Substitutions in a nanobody designed against an antibiotic biosynthesis monooxygenase

The starting design is a 118-residue nanobody (VHH) modelled against an antibiotic biosynthesis monooxygenase from Pseudomonadota, where it sits across a helix and the neighbouring loop and strand. All structures and binding effects described here are computed rather than measured.

Target sequence: MKTPVLVFASFHPKQGKEEDVKDILMEMVVPSRAERGNLIYEFCEQVGTKNKEKIYHLIEKYEDKSALDQHKISNHYTNYRKNIEALLSRPIGVTDLKEIR

Starting nanobody sequence: QVQLQESGGGLVQAGGSLRLSCAASGSISSLDIMGWYRQAPGKEREFVAAILNSKYTAYADSVKGRFTISRDNAKNTVYLQMNSLKPEDTAVYYCAVILVGRSRPIYWGQGTQVTVSS

Folding the sequences together gives this model.
């Protein structure tokens, strides 16, 4: 039985680290979309931020919880989490969601 | 509409090499992912390799280090260099396009047979 899981993640780079964060997140796109259980993996930049701050977002959807768990143990996930944390001015904002309709 | 035409398949001895090409006709933005899937008899179609732009790649674990994907955006053509081929690589290889934001291919080629003899 498959119950889709959505994830919304937000990234606030430290000043001067915006391109490094962007590159790490860009490298996540192809391998994440290649996972059998991934349905959506969108890498986005927020528009309309104050003071031209760069803020990045991931919009993700997986077939079920097991597919999300497989994503979280993948090599590409582990590498990205290891490399990105020191480049952010705050922790990654992560919200797990389910579709209502 | 996009049409995909594979070429370069064939029969090769184990340990040999082949280079597959896939030319796309129609308009494919550089943001679209192009890739290769394969299907052996009696098995599900499986991911082999994909590339976004000319830079960001992913490979199935079973082919890492042996296969290399590359892309010529000006020609709308993707290539798969397959080295150190094994009988287990025998399959029909399909070129595929995944549109921006999607994770599943929307356009498929007709497929090209790769047969690796022992």
């Amino acid at each position: 039985m498959k119950t889709p899981v959505l994830v919304f993640a937000s990234f606030h780079p430290k000043q001067g680290k915006e391109e490094d964060v962007k590159d790490i997140l860009m490298e996540m796109v192809v391998p994440s979309r290649a996972e059998r259980g991934n349905l959506i993996y969108e890498f986005c930049e927020q528009v309309g931020t104050k003071n031209k701050e760069k803020i990045y977002h991931l919009i993700e959807k997986y077939e079920d919880k097991s597919a999300l768990d497989q994503h979280k143990i993948s090599n590409h996930y582990t590498n990205y989490r290891k490399n990105i944390e020191a480049l952010l001015s705050r922790p990654i904002g992560v919200t797990d969601l389910k579709e209502i309709r | 509409q996009v049409q995909l035409q594979e070429s370069g398949g064939g029969l090769v001895q184990a340990g040999g090499s082949l280079r597959l090409s896939c030319a796309a006709s129609g308009s494919i933005s550089s943001l679209d992912i192009m890739g290769w899937y394969r299907q052996a008899p009696g098995k599900e179609r499986e991911f082999v390799a994909a590339i976004l732009n000319s830079k960001y790649t992913a490979y199935a674990d079973s082919v890492k280090g042996r296969f290399t994907i590359s892309r010529d955006n000006a020609k709308n053509t993707v290539y798969l260099q397959m080295n150190s081929l094994k009988p287990e690589d025998t399959a029909v290889y399909y070129c595929a396009v995944i549109l921006v934001g999607r994770s599943r291919p929307i356009y498929w080629g007709q497929g090209t047979q790769v047969t690796v003899s022992s």

Numbering runs sequentially along each chain, not by an antibody scheme. Along the target helix, binder Ile33 in CDR1 rests against Val30 and Arg33, and framework Phe47 against Ala34. From CDR2, Leu52 meets target Val30, Tyr56 covers Met26 and Glu27, and Ala58 lies on Val30 and Pro31. In CDR3, Ser103 nestles among target Arg33, Asn38 and Leu39. Salt bridges join binder Arg104 to target Glu63 and framework Glu44 to target Arg36.

1. Arg102Pro replaces a CDR3 arginine that only grazes target Arg33 and Leu39. The substitution sharply lowers predicted affinity, and the starting design remains the running best. No reliable bound arrangement emerges, perhaps because proline restricts the backbone and removes its amide hydrogen just beside binder Ser103.

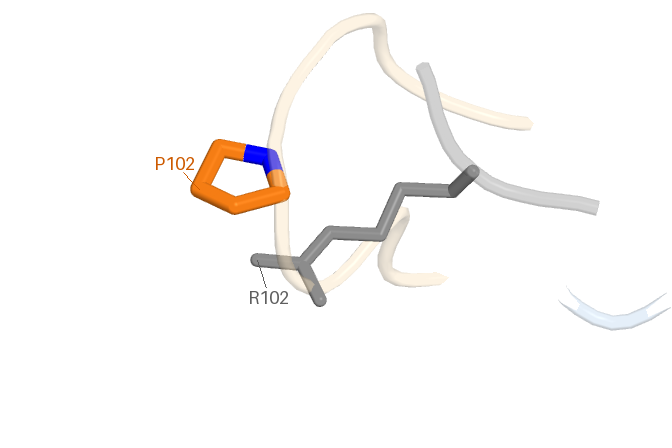
Arg102Pro is laid onto the starting pose, with the old side chain gray and the new one orange; target residues, blue in other close-ups, are too distant to be drawn. Only one of the repeated predictions is pictured each time, with dashes for its possible hydrogen bonds; a bond that most other predictions lack is treated as absent in the text.

2. Ser103Glu alters the CDR3 serine that contacts target Arg33 and hydrogen-bonds to Asn38 and the Leu39 backbone. The variant is predicted to underperform the running best and is set aside. Its placement is uncertain, but a longer, charged side chain probably fits poorly where serine makes close polar contacts.

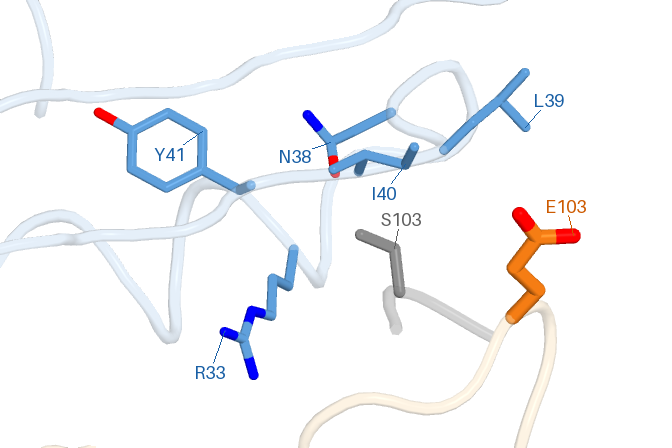
Ser103Glu is laid onto the starting pose beside target Arg33, Asn38, Leu39, Ile40 and Tyr41.

3. Gly101Arg adds a long, cationic side chain where CDR3 lightly brushes target Arg33, Ile40 and Glu42. With it introduced, computed affinity falls steeply. The variant cannot be placed with confidence, suggesting that any attraction to Glu42 fails to offset crowding or the loss of glycine's backbone freedom.

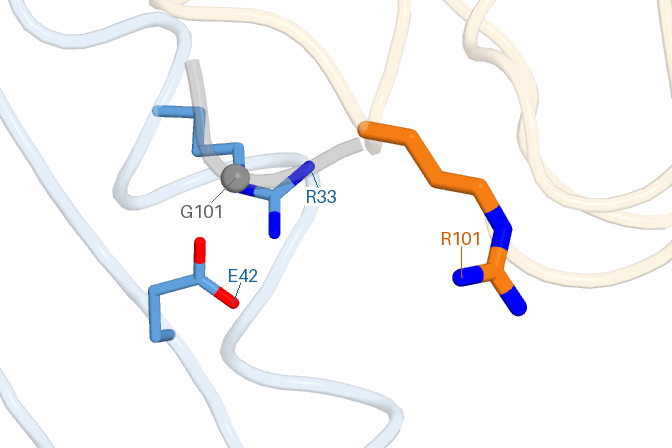
Gly101Arg is laid onto the starting pose near target Arg33 and Glu42.

4. Gly101Tyr puts an aromatic ring on the same glycine, at the margin of target Arg33, Ile40 and Glu42. Its predicted effect on binding is strongly unfavorable, and glycine stays. No dependable complex is obtained. Since neutral tyrosine fares like arginine, size or loop geometry is a likelier cause than charge.

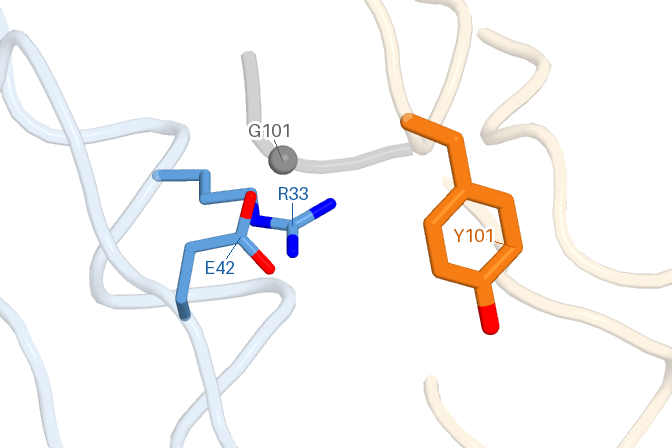
Gly101Tyr is laid onto the starting pose near target Arg33 and Glu42.

5. Arg102Ser shortens the CDR3 residue that skims target Arg33 and Leu39. This raises predicted affinity, and the variant becomes the running best. Serine makes only faint contact with those residues and Glu42, so the contacts do not explain the gain. Removing a bulky positive group near target Arg33 may help.

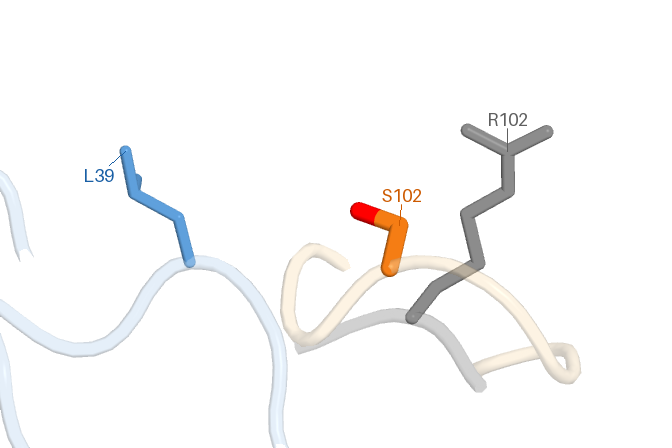
Arg102Ser is shown beside target Leu39.

6. Ser103Asn exchanges a hydroxyl for an amide at the serine that touches target Arg33, hydrogen-bonds to Asn38 and pairs backbone to backbone with Leu39. The variant is expected to bind far less well than the running best. Its binding mode is unresolved, and polarity alone appears insufficient to replace serine.

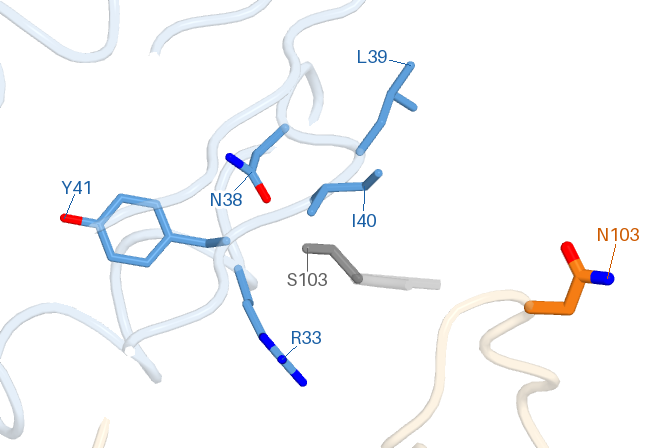
Ser103Asn is superimposed on the earlier pose among target Arg33 and Asn38 to Tyr41.

7. Ser103Leu makes the residue lying against target Arg33, Asn38 and Leu39 hydrophobic. With leucine in place, modelled affinity drops greatly. No trustworthy placement results; leucine has no side-chain hydrogen-bonding group, and its bulk may hold the two backbones apart.

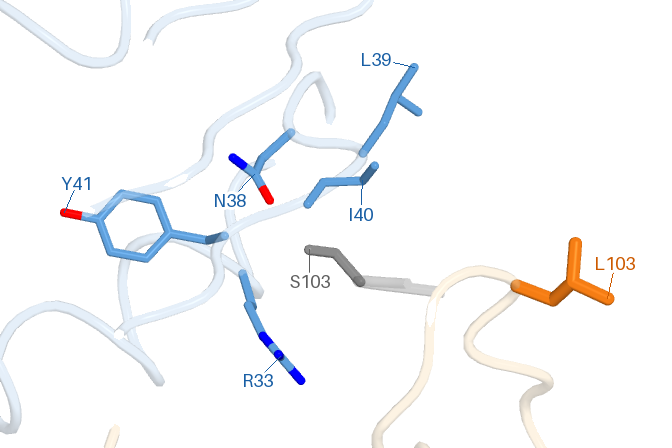
Ser103Leu is superimposed on the earlier pose among target Arg33 and Asn38 to Tyr41.

8. Ser103Val places a smaller hydrophobe in serine's niche by target Arg33, Asn38 and Leu39. The computed effect on binding is again strongly unfavorable, so serine is retained. The new contacts are uncertain, but even valine, branched near the backbone and lacking a hydroxyl, seems ill suited to this space.

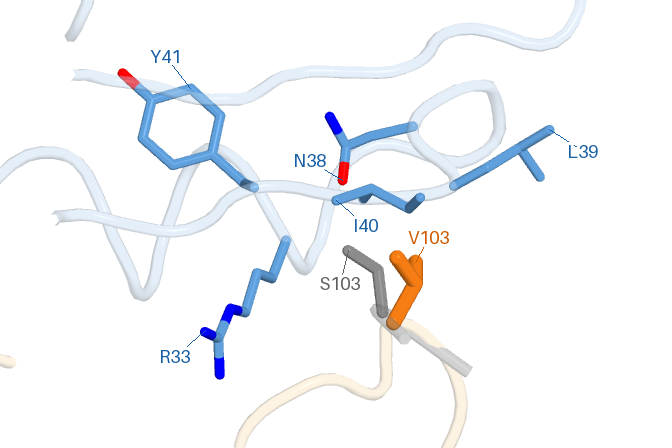
Ser103Val is shown with target Arg33, Asn38, Leu39, Ile40 and Tyr41.

9. Ala58Gly removes the CDR2 methyl group resting on target Val30 and Pro31. The substitution increases predicted affinity and joins Arg102Ser in the running best. Glycine only brushes Val30, while binder Leu52 shifts from target Val30 to Met26 and binder Tyr56 gains a hydrogen bond to target Asp23. Binder Glu44 also recovers its salt bridge to target Arg36, absent from the preceding running best. The smaller residue may let the nanobody settle differently along the helix.

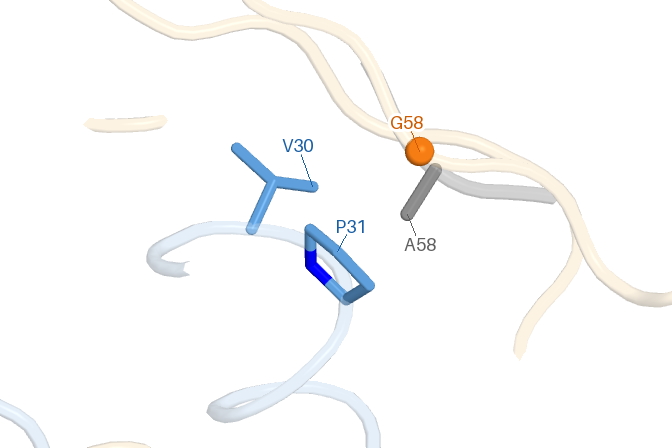
Ala58Gly is shown against target Val30 and Pro31.

10. Ser103Arg introduces a positive charge at the serine held by target Arg33, Asn38 and Leu39. In predicted binding, the variant falls far short of the running best. It has no well-defined position on the target. With both charges disfavored here, size is the probable common obstacle, possibly compounded by repulsion from Arg33.

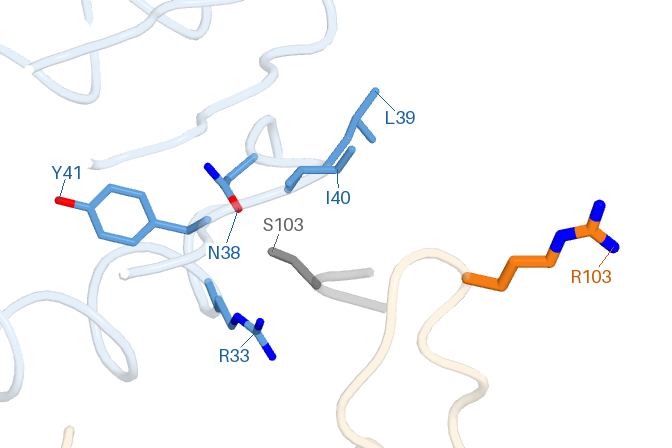
Ser103Arg is overlaid on the earlier pose with target Arg33 and Asn38 to Tyr41.

11. Tyr56Leu replaces the CDR2 tyrosine that covers target Met26 and Glu27 and hydrogen-bonds to Asp23. With this change, expected affinity declines sharply. No convincing complex is found. Leucine remains hydrophobic, but presumably cannot supply the flat surface and distant hydroxyl that tyrosine presents to the helix.

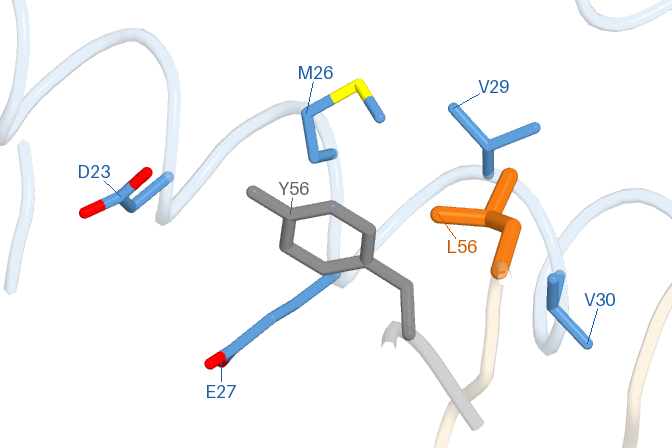
Tyr56Leu is shown with target Asp23, Met26, Glu27, Val29 and Val30.

12. Gly101Asn changes the CDR3 glycine, whose backbone now hydrogen-bonds to target Glu42. The prediction for binding is strongly unfavorable, and the variant's orientation is left in doubt. A modest polar side chain thus fares like the large ones, suggesting that the loop needs glycine's compactness or its unusual backbone angles.

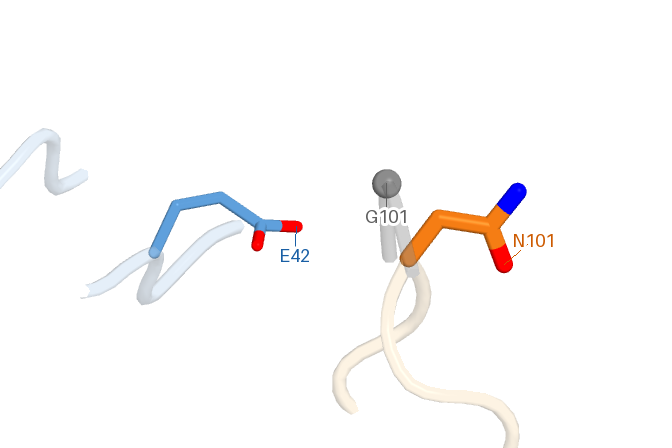
Gly101Asn is shown beside target Glu42.

13. Arg104Gln neutralizes the CDR3 arginine that forms a salt bridge with target Glu63 and hydrogen-bonds to the backbones of Arg36 and Asn38. This greatly reduces predicted affinity. Glutamine keeps only the bond to Asn38, probably because it lacks the charge and reach with which arginine ties these target loops to the binder.

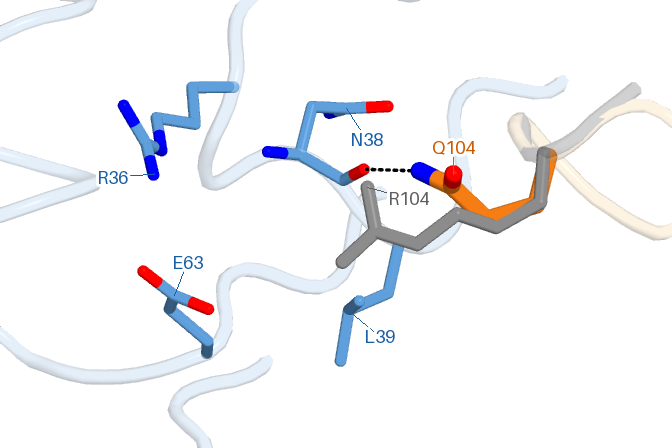
Arg104Gln is shown with target Arg36, Asn38, Leu39 and Glu63.

14. Tyr56Lys puts a flexible cation where the CDR2 tyrosine engages target Asp23, Met26 and Glu27. The variant is modelled to trail the running best by a wide margin. Its contacts cannot be assigned reliably. Despite the acidic neighbours, positive charge apparently does not make up for the ring and hydroxyl.

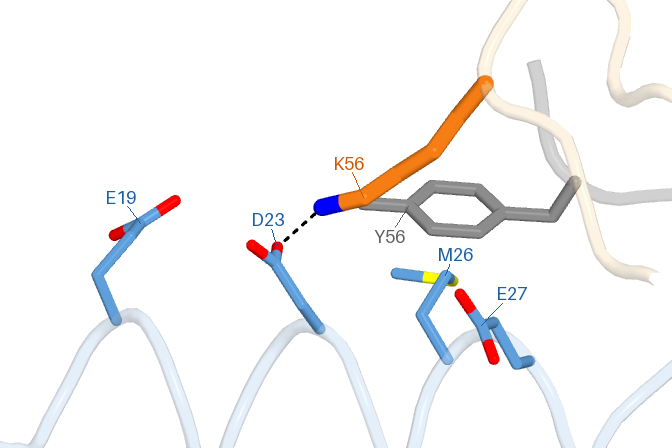
Tyr56Lys is shown with target Glu19, Asp23, Met26 and Glu27.

15. Ser103Met brings an unbranched, nonpolar chain to serine's site against target Arg33, Asn38 and Leu39. With methionine present, computed affinity falls steeply. No secure placement emerges, which suggests that flexibility cannot compensate for extra volume and a missing hydroxyl.

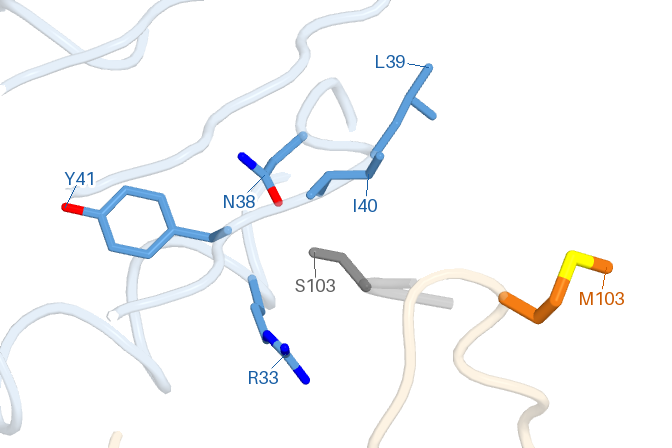
Ser103Met is overlaid on the earlier pose with target Arg33 and Asn38 to Tyr41.

16. Ile33Asp makes an acid of the CDR1 residue that leans on target Val30 and Arg33. Its modelled effect on binding is strongly unfavorable. The complex is poorly defined. Aspartate could in principle pair with Arg33, but losing nonpolar packing and stripping water from a charge near Val30 probably cost more.

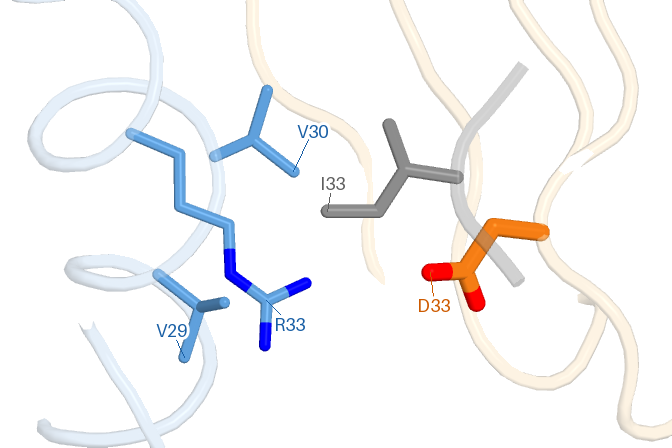
Binder Ile33Asp is shown with target Val29, Val30 and Arg33.

17. Ser102Asp adds negative charge at the CDR3 serine loosely adjoining target Arg33, Leu39 and Glu42. It lowers predicted affinity severely, and serine is kept. Aspartate grazes Arg33, Leu39 and Ile40, while binder Arg104 loses its salt bridge to target Glu63 and binder Leu52 its packing against target Met26. Repulsion from target Glu42 may displace the loop and disturb the wider interface.

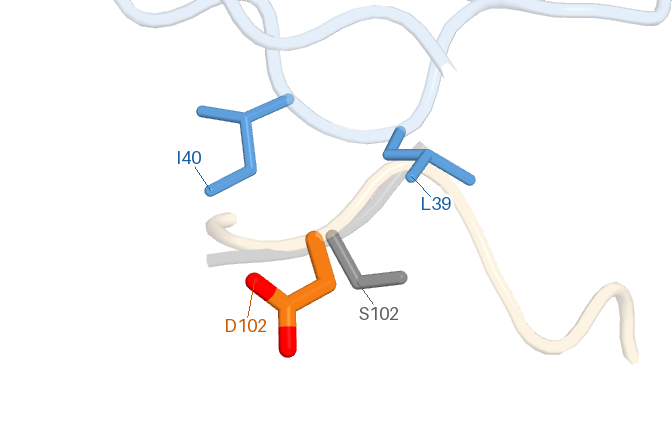
Ser102Asp is shown beside target Leu39 and Ile40.

18. Ile106Thr places a smaller, more polar residue at a CDR3 position with no persistent target contact. The variant is predicted to outbind the running best and replaces it. Threonine makes no lasting contact either, leaving the gain unexplained, although an indirect effect on loop shape is possible.

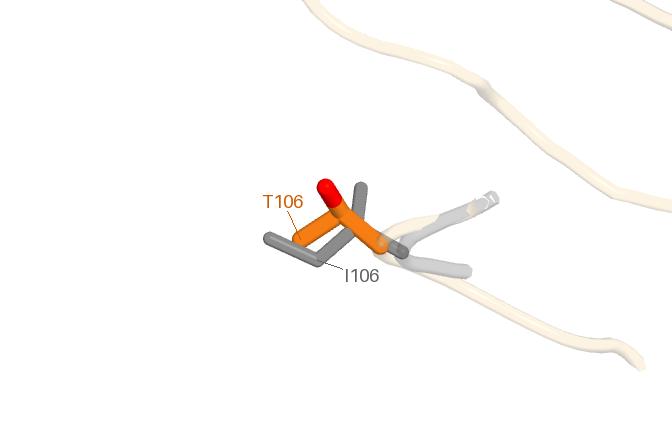
Ile106Thr is shown with no target residue near enough to be drawn.

The best design overall carries Ala58Gly/Arg102Ser/Ile106Thr. It has a confidently modelled interface and is predicted to bind far better than the starting design.

Final nanobody sequence: QVQLQESGGGLVQAGGSLRLSCAASGSISSLDIMGWYRQAPGKEREFVAAILNSKYTGYADSVKGRFTISRDNAKNTVYLQMNSLKPEDTAVYYCAVILVGSSRPTYWGQGTQVTVSS

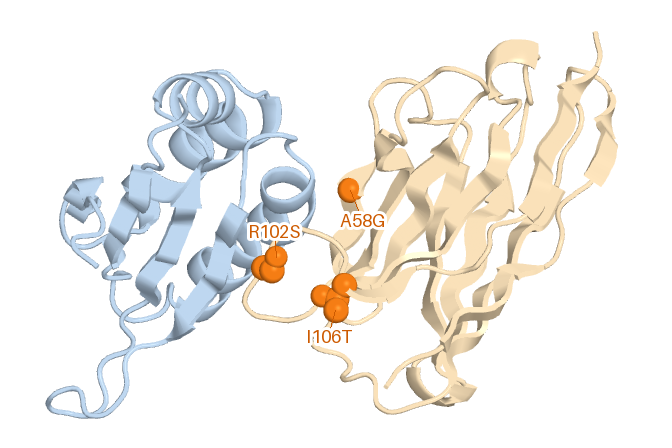
The final complex is shown with the target pale blue, the binder pale orange and the side chains that differ from the start as orange spheres.

Against this target, the predictions favor a CDR3 whose small residues let its backbone approach closely. In the final model, the backbones of binder Leu99 and Ser102 hydrogen-bond to target Arg33, that of Gly101 to target Glu42, and that of Ser103 to the backbone of target Leu39. Ser103 also bonds to target Asn38. Glycine is preferred at binder position 101 and serine at 102 and 103, followed by a long, positive arginine at 104 to reach target Glu63.

Along the target helix, the models favor hydrophobic Ile33 against target Arg33, and aromatic Tyr56 across target Met26 and Glu27 with a hydrogen bond to Asp23. Glycine at binder position 58 and threonine at 106 appear to help indirectly. Binder Leu52 packs against target Met26 and Val29, and Phe47 against target Ala34, while binder Lys55 and Glu44 form salt bridges with target Asp23 and Arg36, respectively; no variant tests these supporting positions.

The predictions argue against enlarging binder residues 101 or 103, placing proline or aspartate at 102, or replacing Arg104 with neutral glutamine. They also disfavor giving up the tyrosine at 56 or making position 33 acidic, even where a nearby target charge seems to offer a partner.